Design review: a minibinder against a PHP domain-containing protein

The target is a PHP domain-containing protein from Muribaculaceae, possibly one domain of a longer chain.

Target sequence: MIDFSAIISTTDRYNFHSHTQYCDGRATMEEMVKAAVADGFEHWGFSPHSPVPIESPCNMSHDSVKAYLDEVTRLKEVYGDRISLYASMEIDYLGAEWGPSNPYFDTLPLDYRIGSVHFVPSADGLIDVDGSEATFIKKMERYFNNDIHYVVNSFYDESIKMVEAGGFDIIGHFDKIGRNAAAFK

Starting binder, 70 residues: MELIFKFPKAAKLLFKDMLGVENYEVIIEEDDDDVEVTIKSDDEEILENQVKFLKKFKNIKVVAKLRKRR

Predicted structure:
Amino acid sequence: MIDFSAIISTTDRYNFHSHTQYCDGRATMEEMVKAAVADGFEHWGFSPHSPVPIESPCNMSHDSVKAYLDEVTRLKEVYGDRISLYASMEIDYLGAEWGPSNPYFDTLPLDYRIGSVHFVPSADGLIDVDGSEATFIKKMERYFNNDIHYVVNSFYDESIKMVEAGGFDIIGHFDKIGRNAAAFK
Amino acid sequence: MELIFKFPKAAKLLFKDMLGVENYEVIIEEDDDDVEVTIKSDDEEILENQVKFLKKFKNIKVVAKLRKRR
Repeated sequence: MIDFSAIISTTDRYNFHSHTQYCDGRATMEEMVKAAVADGFEHWGFSPHSPVPIESPCNMSHDSVKAYLDEVTRLKEVYGDRISLYASMEIDYLGAEWGPSNPYFDTLPLDYRIGSVHFVPSADGLIDVDGSEATFIKKMERYFNNDIHYVVNSFYDESIKMVEAGGFDIIGHFDKIGRNAAAFK
Repeated sequence: MELIFKFPKAAKLLFKDMLGVENYEVIIEEDDDDVEVTIKSDDEEILENQVKFLKKFKNIKVVAKLRKRR
């Protein structure tokens, strides 16, 4: 169990939101740890995008979960006298069926959970509205009839539902929708 | 328009990624045990949604009201 209050009251040298080779990160986890140690970090959390029950190229496969968690354990053993390392996932809230409160995550040895909203409902299903401004503009036309008000309001409605469901320790990105909305206009 | 909200320093990590707002002017001030955040934006709809979202947290106090145009 992490005492986040104790950590943040004693140091600024931490990062609890990072991505790995098991999702959309480009560096290996060990490369990230070596860089974090060299940069003077005292605490570092791995938080790849969790598995999700929908098609998402940025999310970890179910088959990769064990390998990811085994690598965290290995790195804790190798680097633990130099840096505190933590196992986590950034968990997408998709509604009542999947999110940070899903019992699946209780079966995993995670030190903490990040809850995030990246998907907005459309007639064609859940649409990932995170990403580049150019991609966002294309998705607005294709899936949302350019109704930016619907997308903004739905993003926050889903974020509120996630908070009400609970199961997370850290809230992930919410500011991307503001940037994308400004670019769309 | 401005949204001003306040939370204990102990809750800082919960909201760390929220405070990385790239499309707004964000002013962060700390004193004693609290963090106070001012978000400046011309997008009233975004600020209204952020107020609604922030009010779901018991440890956040929304200090200033969103101003409506007209």

Everything reported here, structures and outcomes alike, was computed by a structure prediction model, and none of it has been tested in the laboratory.

The first mutant put methionine in place of Gln50 in the binder's second helix. In the starting design, the first template, Gln50 packed against the target's Tyr156 and Phe174 and also hydrogen-bonded to Tyr156. All told, the mutant with methionine at 50 was predicted to bind the target more strongly. Met50 gave up the hydrogen bond but kept its packing on both aromatic residues. The likely reason is polarity: a flexible, nonpolar side chain probably suits two aromatic neighbors better than an amide does. Met50 was carried forward into the template.

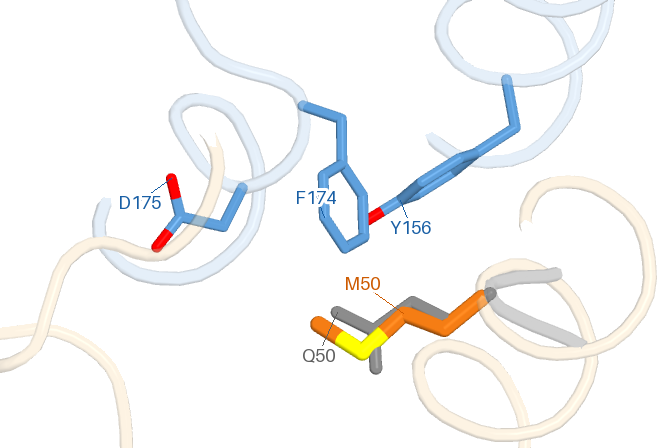
Methionine (orange) in place of the binder's Gln50 (gray), with the target's Tyr156, Phe174 and Asp175 in blue. Here and below, any dashes link polar atoms that lie close in one sampled model; the text counts only contacts that most of the models share.

The next mutant carried two edits: phenylalanine in place of Tyr24, and valine in place of the new Met50. Tyr24 sat in the loop between the first helix and the second strand, where its side chain packed on the target's Asp175. Met50 lay against Tyr156 and Phe174. What this pair of edits was predicted to do to binding, relative to the template, was reduce it. Phe24 had no lasting contact with the target, while Val50 still touched both aromatic residues. Valine is shorter than methionine and may have filled the space less well, but the two edits came together and the loss cannot be assigned to either. The template stayed as it was.

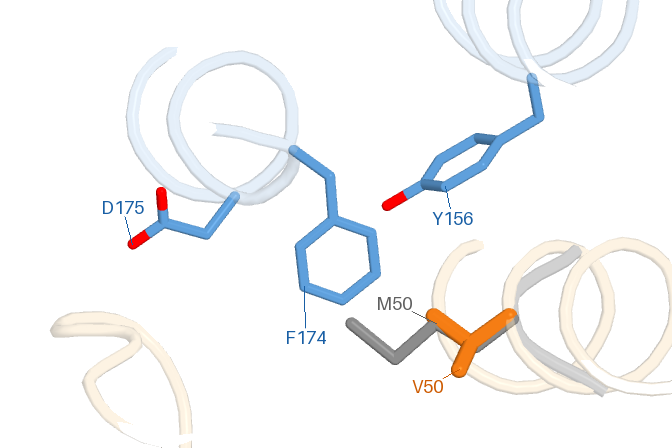
Valine in place of the binder's Met50, near the target's Tyr156, Phe174 and Asp175.

The third mutant had lysine in place of Asp17, in the binder's first helix. Asp17 hydrogen-bonded to the target's His17 and packed against it. Binder with lysine at 17 — by prediction, a far weaker hit than the template. Lys17 still lay against His17, but the hydrogen bond was gone. So was a backbone-to-backbone hydrogen bond between the binder's Leu14 and the target's Ile171, one turn earlier in the helix. The edit reversed the charge, and a positive side chain is probably a poor partner for a histidine that had been paired with an acid. Asp17 was kept.

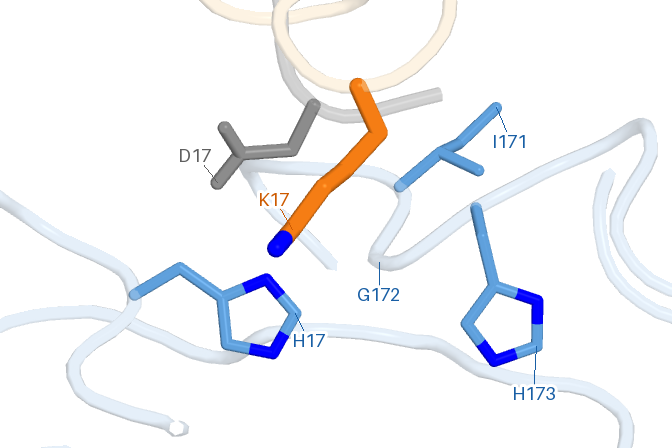
Lysine in place of the binder's Asp17, with the target's His17, Ile171, Gly172 and His173.

Position 50 came up again, this time with leucine in place of Met50, which still packed on the target's Tyr156 and Phe174. All told, the leucine mutant was expected to bind the target more weakly. Leu50 touched the same two residues, so the contacts themselves do not explain the drop. Leucine is about as greasy as methionine but branched and less flexible, so shape may have mattered here more than polarity. Met50 stayed in the template.

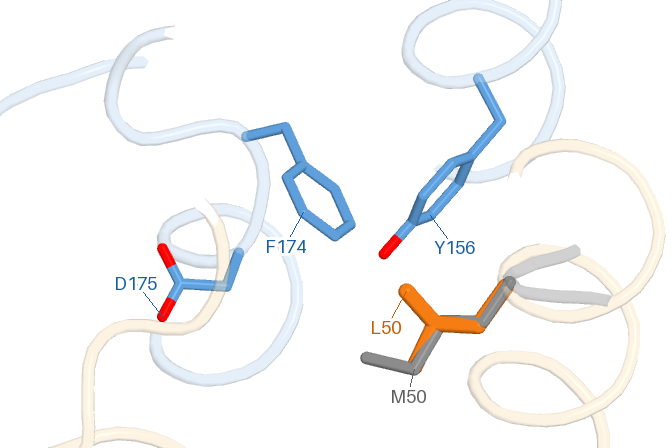
Leucine in place of the binder's Met50, beside the target's Tyr156, Phe174 and Asp175.

The next mutant had valine in place of Ile4, in the binder's first strand. Ile4 had no lasting contact with the target. What valine at 4 was predicted to do to binding, relative to the template, was improve it. Val4 did not touch the target either, so the interface offers no explanation. Any benefit would have to be indirect, perhaps through the binder's own packing. Val4 joined the template.

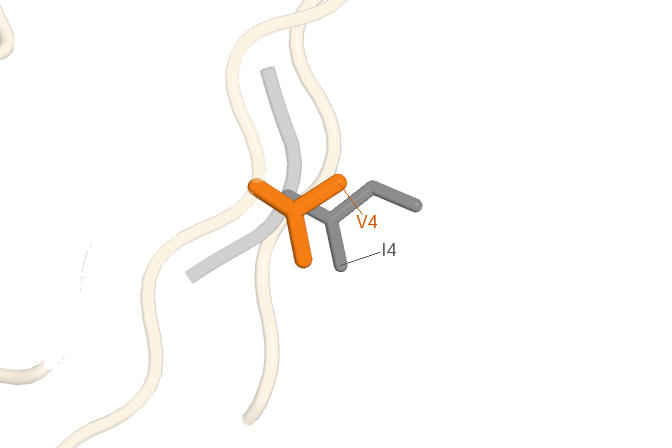
Valine in place of the binder's Ile4, a position with no target residue close by.

Two edits near the start of the first helix came next: glutamine in place of Ala10 and isoleucine in place of Leu14. Ala10, in the loop before the helix, only grazed the target's Ser5 and Ile8. Leu14 was more deeply involved, with its side chain on Phe168, Ile170 and Ile171 and its backbone hydrogen-bonded to the backbone of Ile171. Binder with both edits — by prediction, a weaker hit than the template. Gln10 packed on Ser5, and Met50 picked up a contact with Asp175. Ile14 kept the backbone hydrogen bond but lost its side-chain packing. That loss of nonpolar contact is a plausible cause, though the mutant does not separate the two edits. Neither was kept.

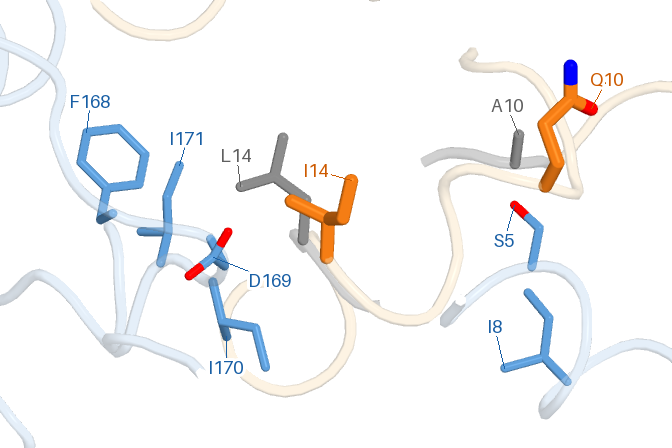
Isoleucine in place of Leu14 and glutamine in place of Ala10, with the target's Ser5, Ile8, Phe168, Asp169, Ile170 and Ile171.

The seventh mutant had tyrosine in place of Asn23, in the loop after the first helix. Asn23 packed against the target's Arg179. All told, the tyrosine mutant was predicted to bind the target more weakly. This was in spite of a broader set of contacts: Tyr23 reached Gly178, Arg179 and Ala182, the neighboring Tyr24 formed a hydrogen bond to Asp175, and Met50 also packed on Asp175. Nothing in these contacts accounts for the loss. Asn23 was retained.

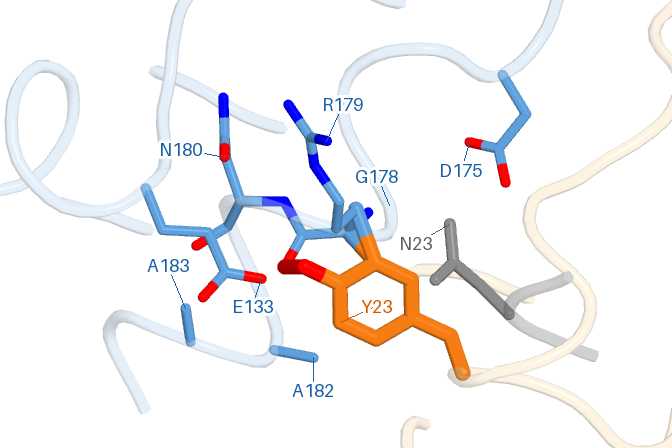
Tyrosine in place of the binder's Asn23, with target residues including Asp175, Gly178, Arg179 and Ala182.

Another edit to the first helix put glutamine in place of Lys16, whose side chain packed on the target's Tyr14. What glutamine at 16 was expected to do to binding, relative to the template, was essentially nothing. Gln16 made no lasting contact, and the binder's Leu13 lost its packing on Ile170. Since the prediction hardly moved, the contact between Lys16 and Tyr14 probably contributed little. The template was left unchanged.

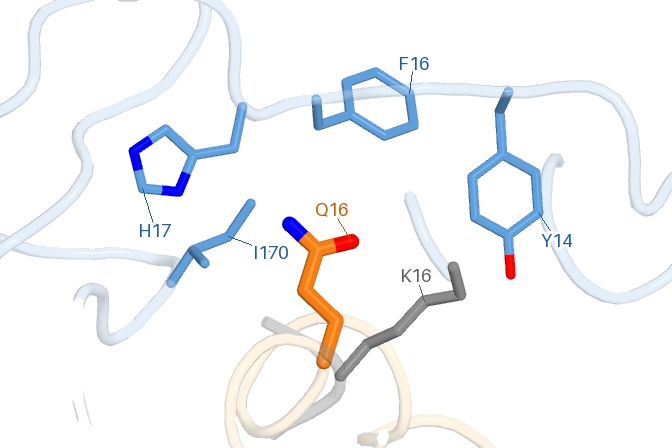
Glutamine in place of the binder's Lys16, near the target's Tyr14, Phe16, His17 and Ile170.

The following mutant paired asparagine in place of Tyr24 with glutamate in place of Asp43. Tyr24 by now only brushed the target's Gly178 and Arg179. Asp43, in the loop before the second helix, formed a salt bridge with Lys185. Binder with both edits — by prediction, a hit comparable to the template. Asn24 made no steady contact. Glu43 kept the salt bridge and added packing on Ala182, while Leu13 lost Ile170 and Asn23 lost Arg179. Glutamate carries the same negative charge as aspartate, which fits the unchanged result, although the two edits could also have offset each other. Neither was carried forward.

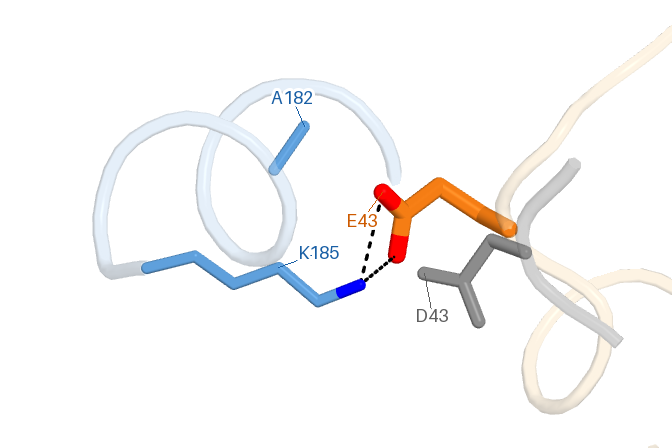
Glutamate in place of the binder's Asp43, with the target's Ala182 and Lys185.

Next came histidine in place of Met18, in the first helix, where the methionine packed on the target's Phe174. All told, the histidine mutant was predicted to bind the target more weakly. His18 still packed on Phe174, and Met50 gained a contact with Asp175. Histidine is more polar than methionine, which may make it a poorer neighbor for a phenylalanine. Met18 stayed.

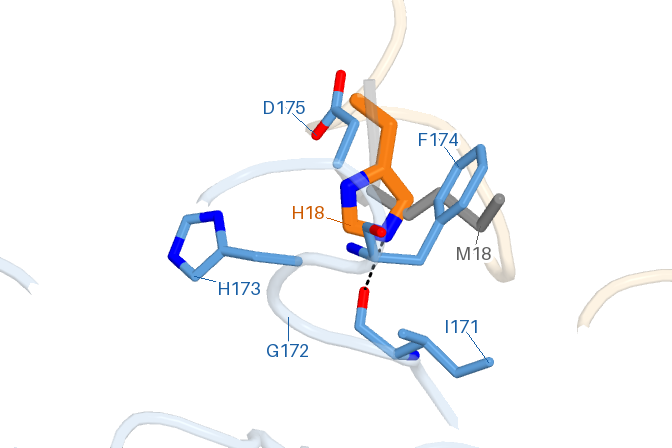
Histidine in place of the binder's Met18, with the target's Ile171, Gly172, His173, Phe174 and Asp175.

Tyrosine in place of Asn23 then returned, now joined by leucine in place of Val21 in the same loop. Val21 only grazed the target's Asp175, and Asn23 packed on Arg179. What the pair was predicted to do to binding, relative to the template, was improve it. Leu21 packed properly on Asp175, Tyr23 lay on Gly178 and Arg179, and the binder's Phe57 gained a contact with Phe168. Tyrosine alone had been predicted to weaken binding, so the gain depended on leucine, either by itself or in combination. Leucine's greater reach is a likely contributor. Both edits entered the template.

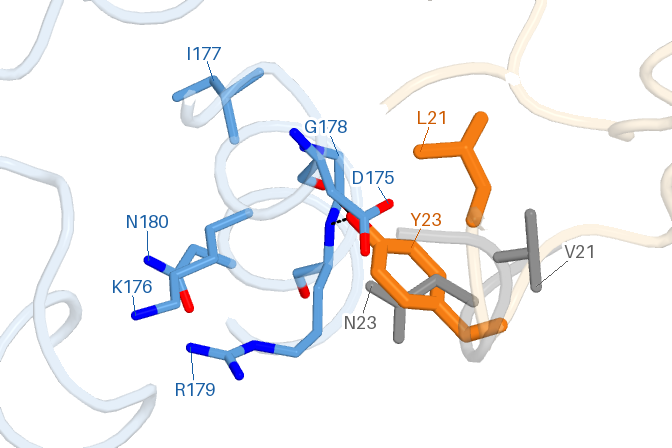
Tyrosine in place of Asn23 and leucine in place of Val21, with target residues including Asp175, Gly178 and Arg179.

The next mutant had threonine in place of Asp43 and tyrosine in place of Asn49. Asp43 held its salt bridge with the target's Lys185. Asn49, in the second helix, hydrogen-bonded to Asn153 and packed on Tyr156. Binder with both edits — by prediction, a far weaker hit than the template. The model could not place this mutant reliably, so its new contacts cannot be read. Threonine has no charge to offer Lys185, which may have contributed, but the effect of the larger side chain at 49 cannot be told apart from it. Asp43 and Asn49 remained.

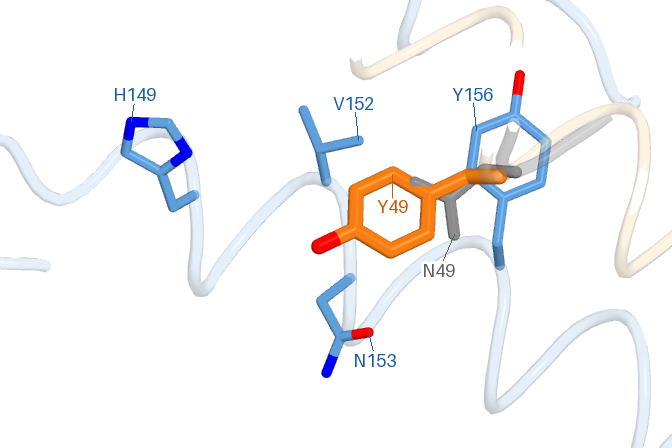
Tyrosine in place of the binder's Asn49, with the target's His149, Val152, Asn153 and Tyr156.

Position 18 was then edited to arginine, in place of the Met18 that packed on the target's Phe174. All told, the arginine mutant was expected to bind the target more weakly. Arg18 had no steady contact. Leu14 lost its packing on Phe168 and Ile170, and Leu21 lost Asp175, while Tyr24 and Met50 both gained contacts with Asp175. A charged side chain probably fits poorly where a nonpolar one had sat against Phe174. Met18 was kept.

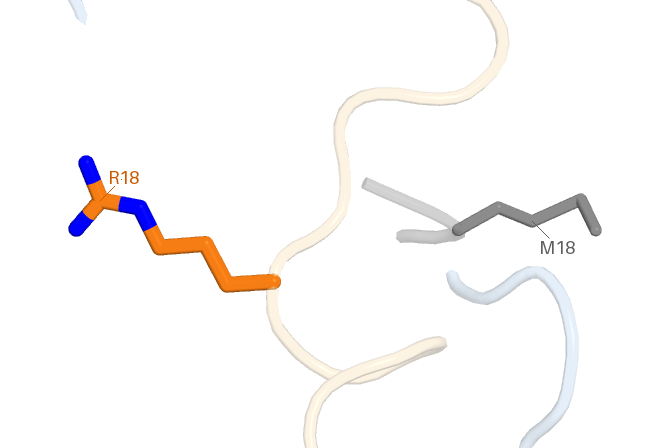
Arginine in place of the binder's Met18, the old binder laid onto the new pose, with no target residue close enough to be drawn.

Two edits in the second helix followed: aspartate in place of Glu45 and histidine in place of Phe53. Glu45 hydrogen-bonded to the target's His149, packed on His149 and Val152, and formed a salt bridge with Lys185. Phe53 was buried among Ser159, Ile160, Val163, Ile171 and Phe174. What the two edits were predicted to do to binding, relative to the template, was reduce it by a large margin. Again the pose was too uncertain to interpret. Histidine is smaller and more polar than phenylalanine, a likely handicap in a mostly nonpolar pocket, but the shortened acid at 45 may share the blame. Both original residues stayed.

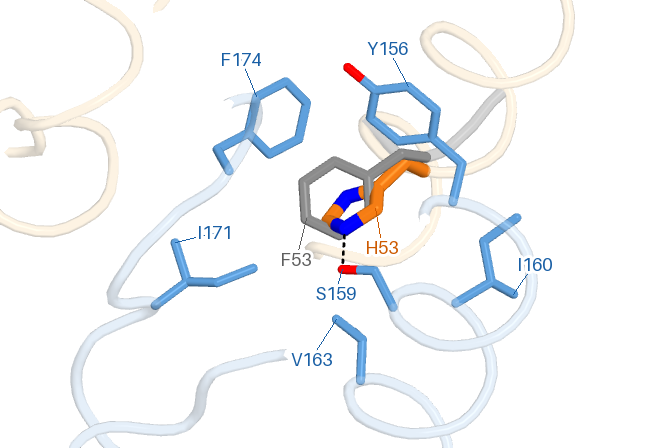
Histidine in place of the binder's Phe53, with the target's Tyr156, Ser159, Ile160, Val163, Ile171 and Phe174.

The next pair was asparagine in place of Asp43 and lysine in place of Ile46. Asp43 still bridged to the target's Lys185, and Ile46, in the second helix, packed on Val152 and Gly178. Binder with both edits — by prediction, a far weaker hit than the template. No trustworthy pose emerged. The pair removed a negative charge and added a positive one near Lys185, a plausible cause, though the edits were not tested apart. The template did not change.

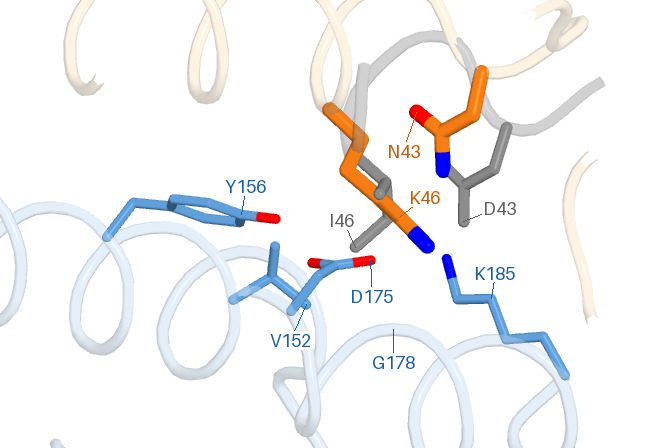
Lysine in place of Ile46 and asparagine in place of Asp43, with the target's Val152, Tyr156, Asp175, Gly178 and Lys185.

Two edits away from the interface came next: valine in place of Ile28, in the second strand, and proline in place of Lys68, in the loop at the binder's end. Neither original residue touched the target. All told, the mutant with both edits was predicted to bind the target more strongly. Val28 and Pro68 made no steady contacts either, so the interface does not explain the gain, and the two edits cannot be separated. Both were carried forward.

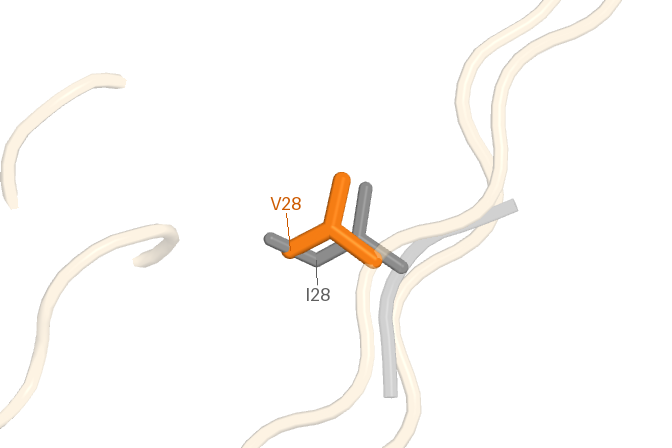
Valine in place of the binder's Ile28, a position with no target residue close by.

The last mutant had tryptophan in place of Phe15, in the first helix, where the phenylalanine packed on the target's Ile171. What tryptophan at 15 was predicted to do to binding, relative to the template, was reduce it severely. The binder shifted on the target and Trp15 found no steady contact. Leu14 lost its packing on Phe168 and Ile171 along with its backbone hydrogen bond to Ile171. New contacts from Met18 to Ile171 and from Tyr23 to Gly178 and Ala181 did not make up for this. Tryptophan is larger than phenylalanine and was probably too bulky for the site. Phe15 was kept.

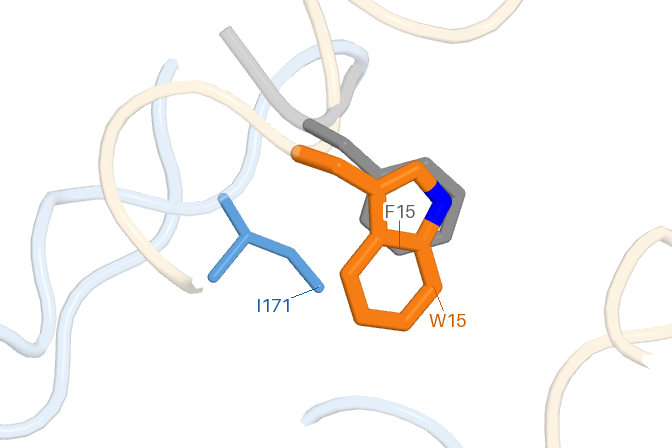
Tryptophan in place of the binder's Phe15, with the target's Ile171.

The best design overall was therefore the template that came out of the valine and proline edits at 28 and 68. It also carried Val4, Leu21, Tyr23 and Met50, and was predicted to bind far more strongly than the starting design.

Final binder: MELVFKFPKAAKLLFKDMLGLEYYEVIVEEDDDDVEVTIKSDDEEILENMVKFLKKFKNIKVVAKLRPRR

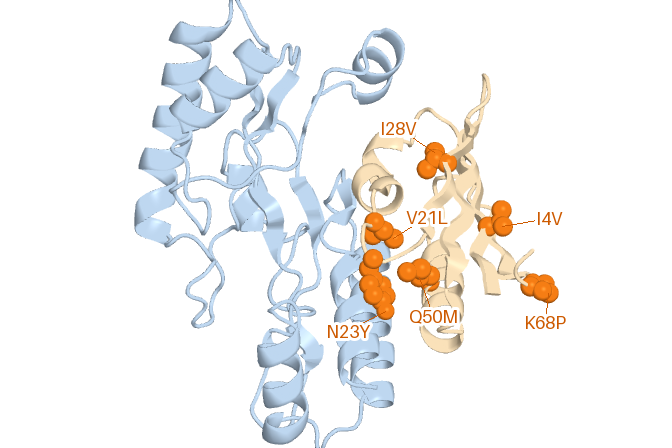
The whole final complex, target pale blue and binder pale orange, with the side chains that differ from the start as orange spheres.

What this target wanted, according to the predictions, was a nonpolar core with well-placed charges around it. In the first helix, Leu14, Phe15 and Met18 faced the target's Phe168, Ile170, Ile171 and Phe174. The predictions favored phenylalanine over the bulkier tryptophan at 15, and methionine over histidine or arginine at 18. Isoleucine at 14 looked unpromising, but it was tried only alongside another edit. In the second helix, methionine at 50 was favored over glutamine and leucine against Tyr156 and Phe174, and probably over valine. Phe53 and Ile46 appeared to call for nonpolar side chains too, with the doubt that their replacements came in pairs.

Among the charges, Asp17 was the clearest case: it should stay acidic opposite His17, and lysine there should be avoided. An acid at 43, facing Lys185, was also favored. Glutamate there was tolerated, while both mutants with an uncharged residue fared far worse, each with a second edit present. Glu45 and Asn49 are best left alone until they are tested singly. In the loop, leucine at 21 with tyrosine at 23 was favored, but tyrosine without leucine was not. Lys16 seemed free to change. Finally, extra contacts were a poor guide by themselves, and some gains came from positions that never touched the target.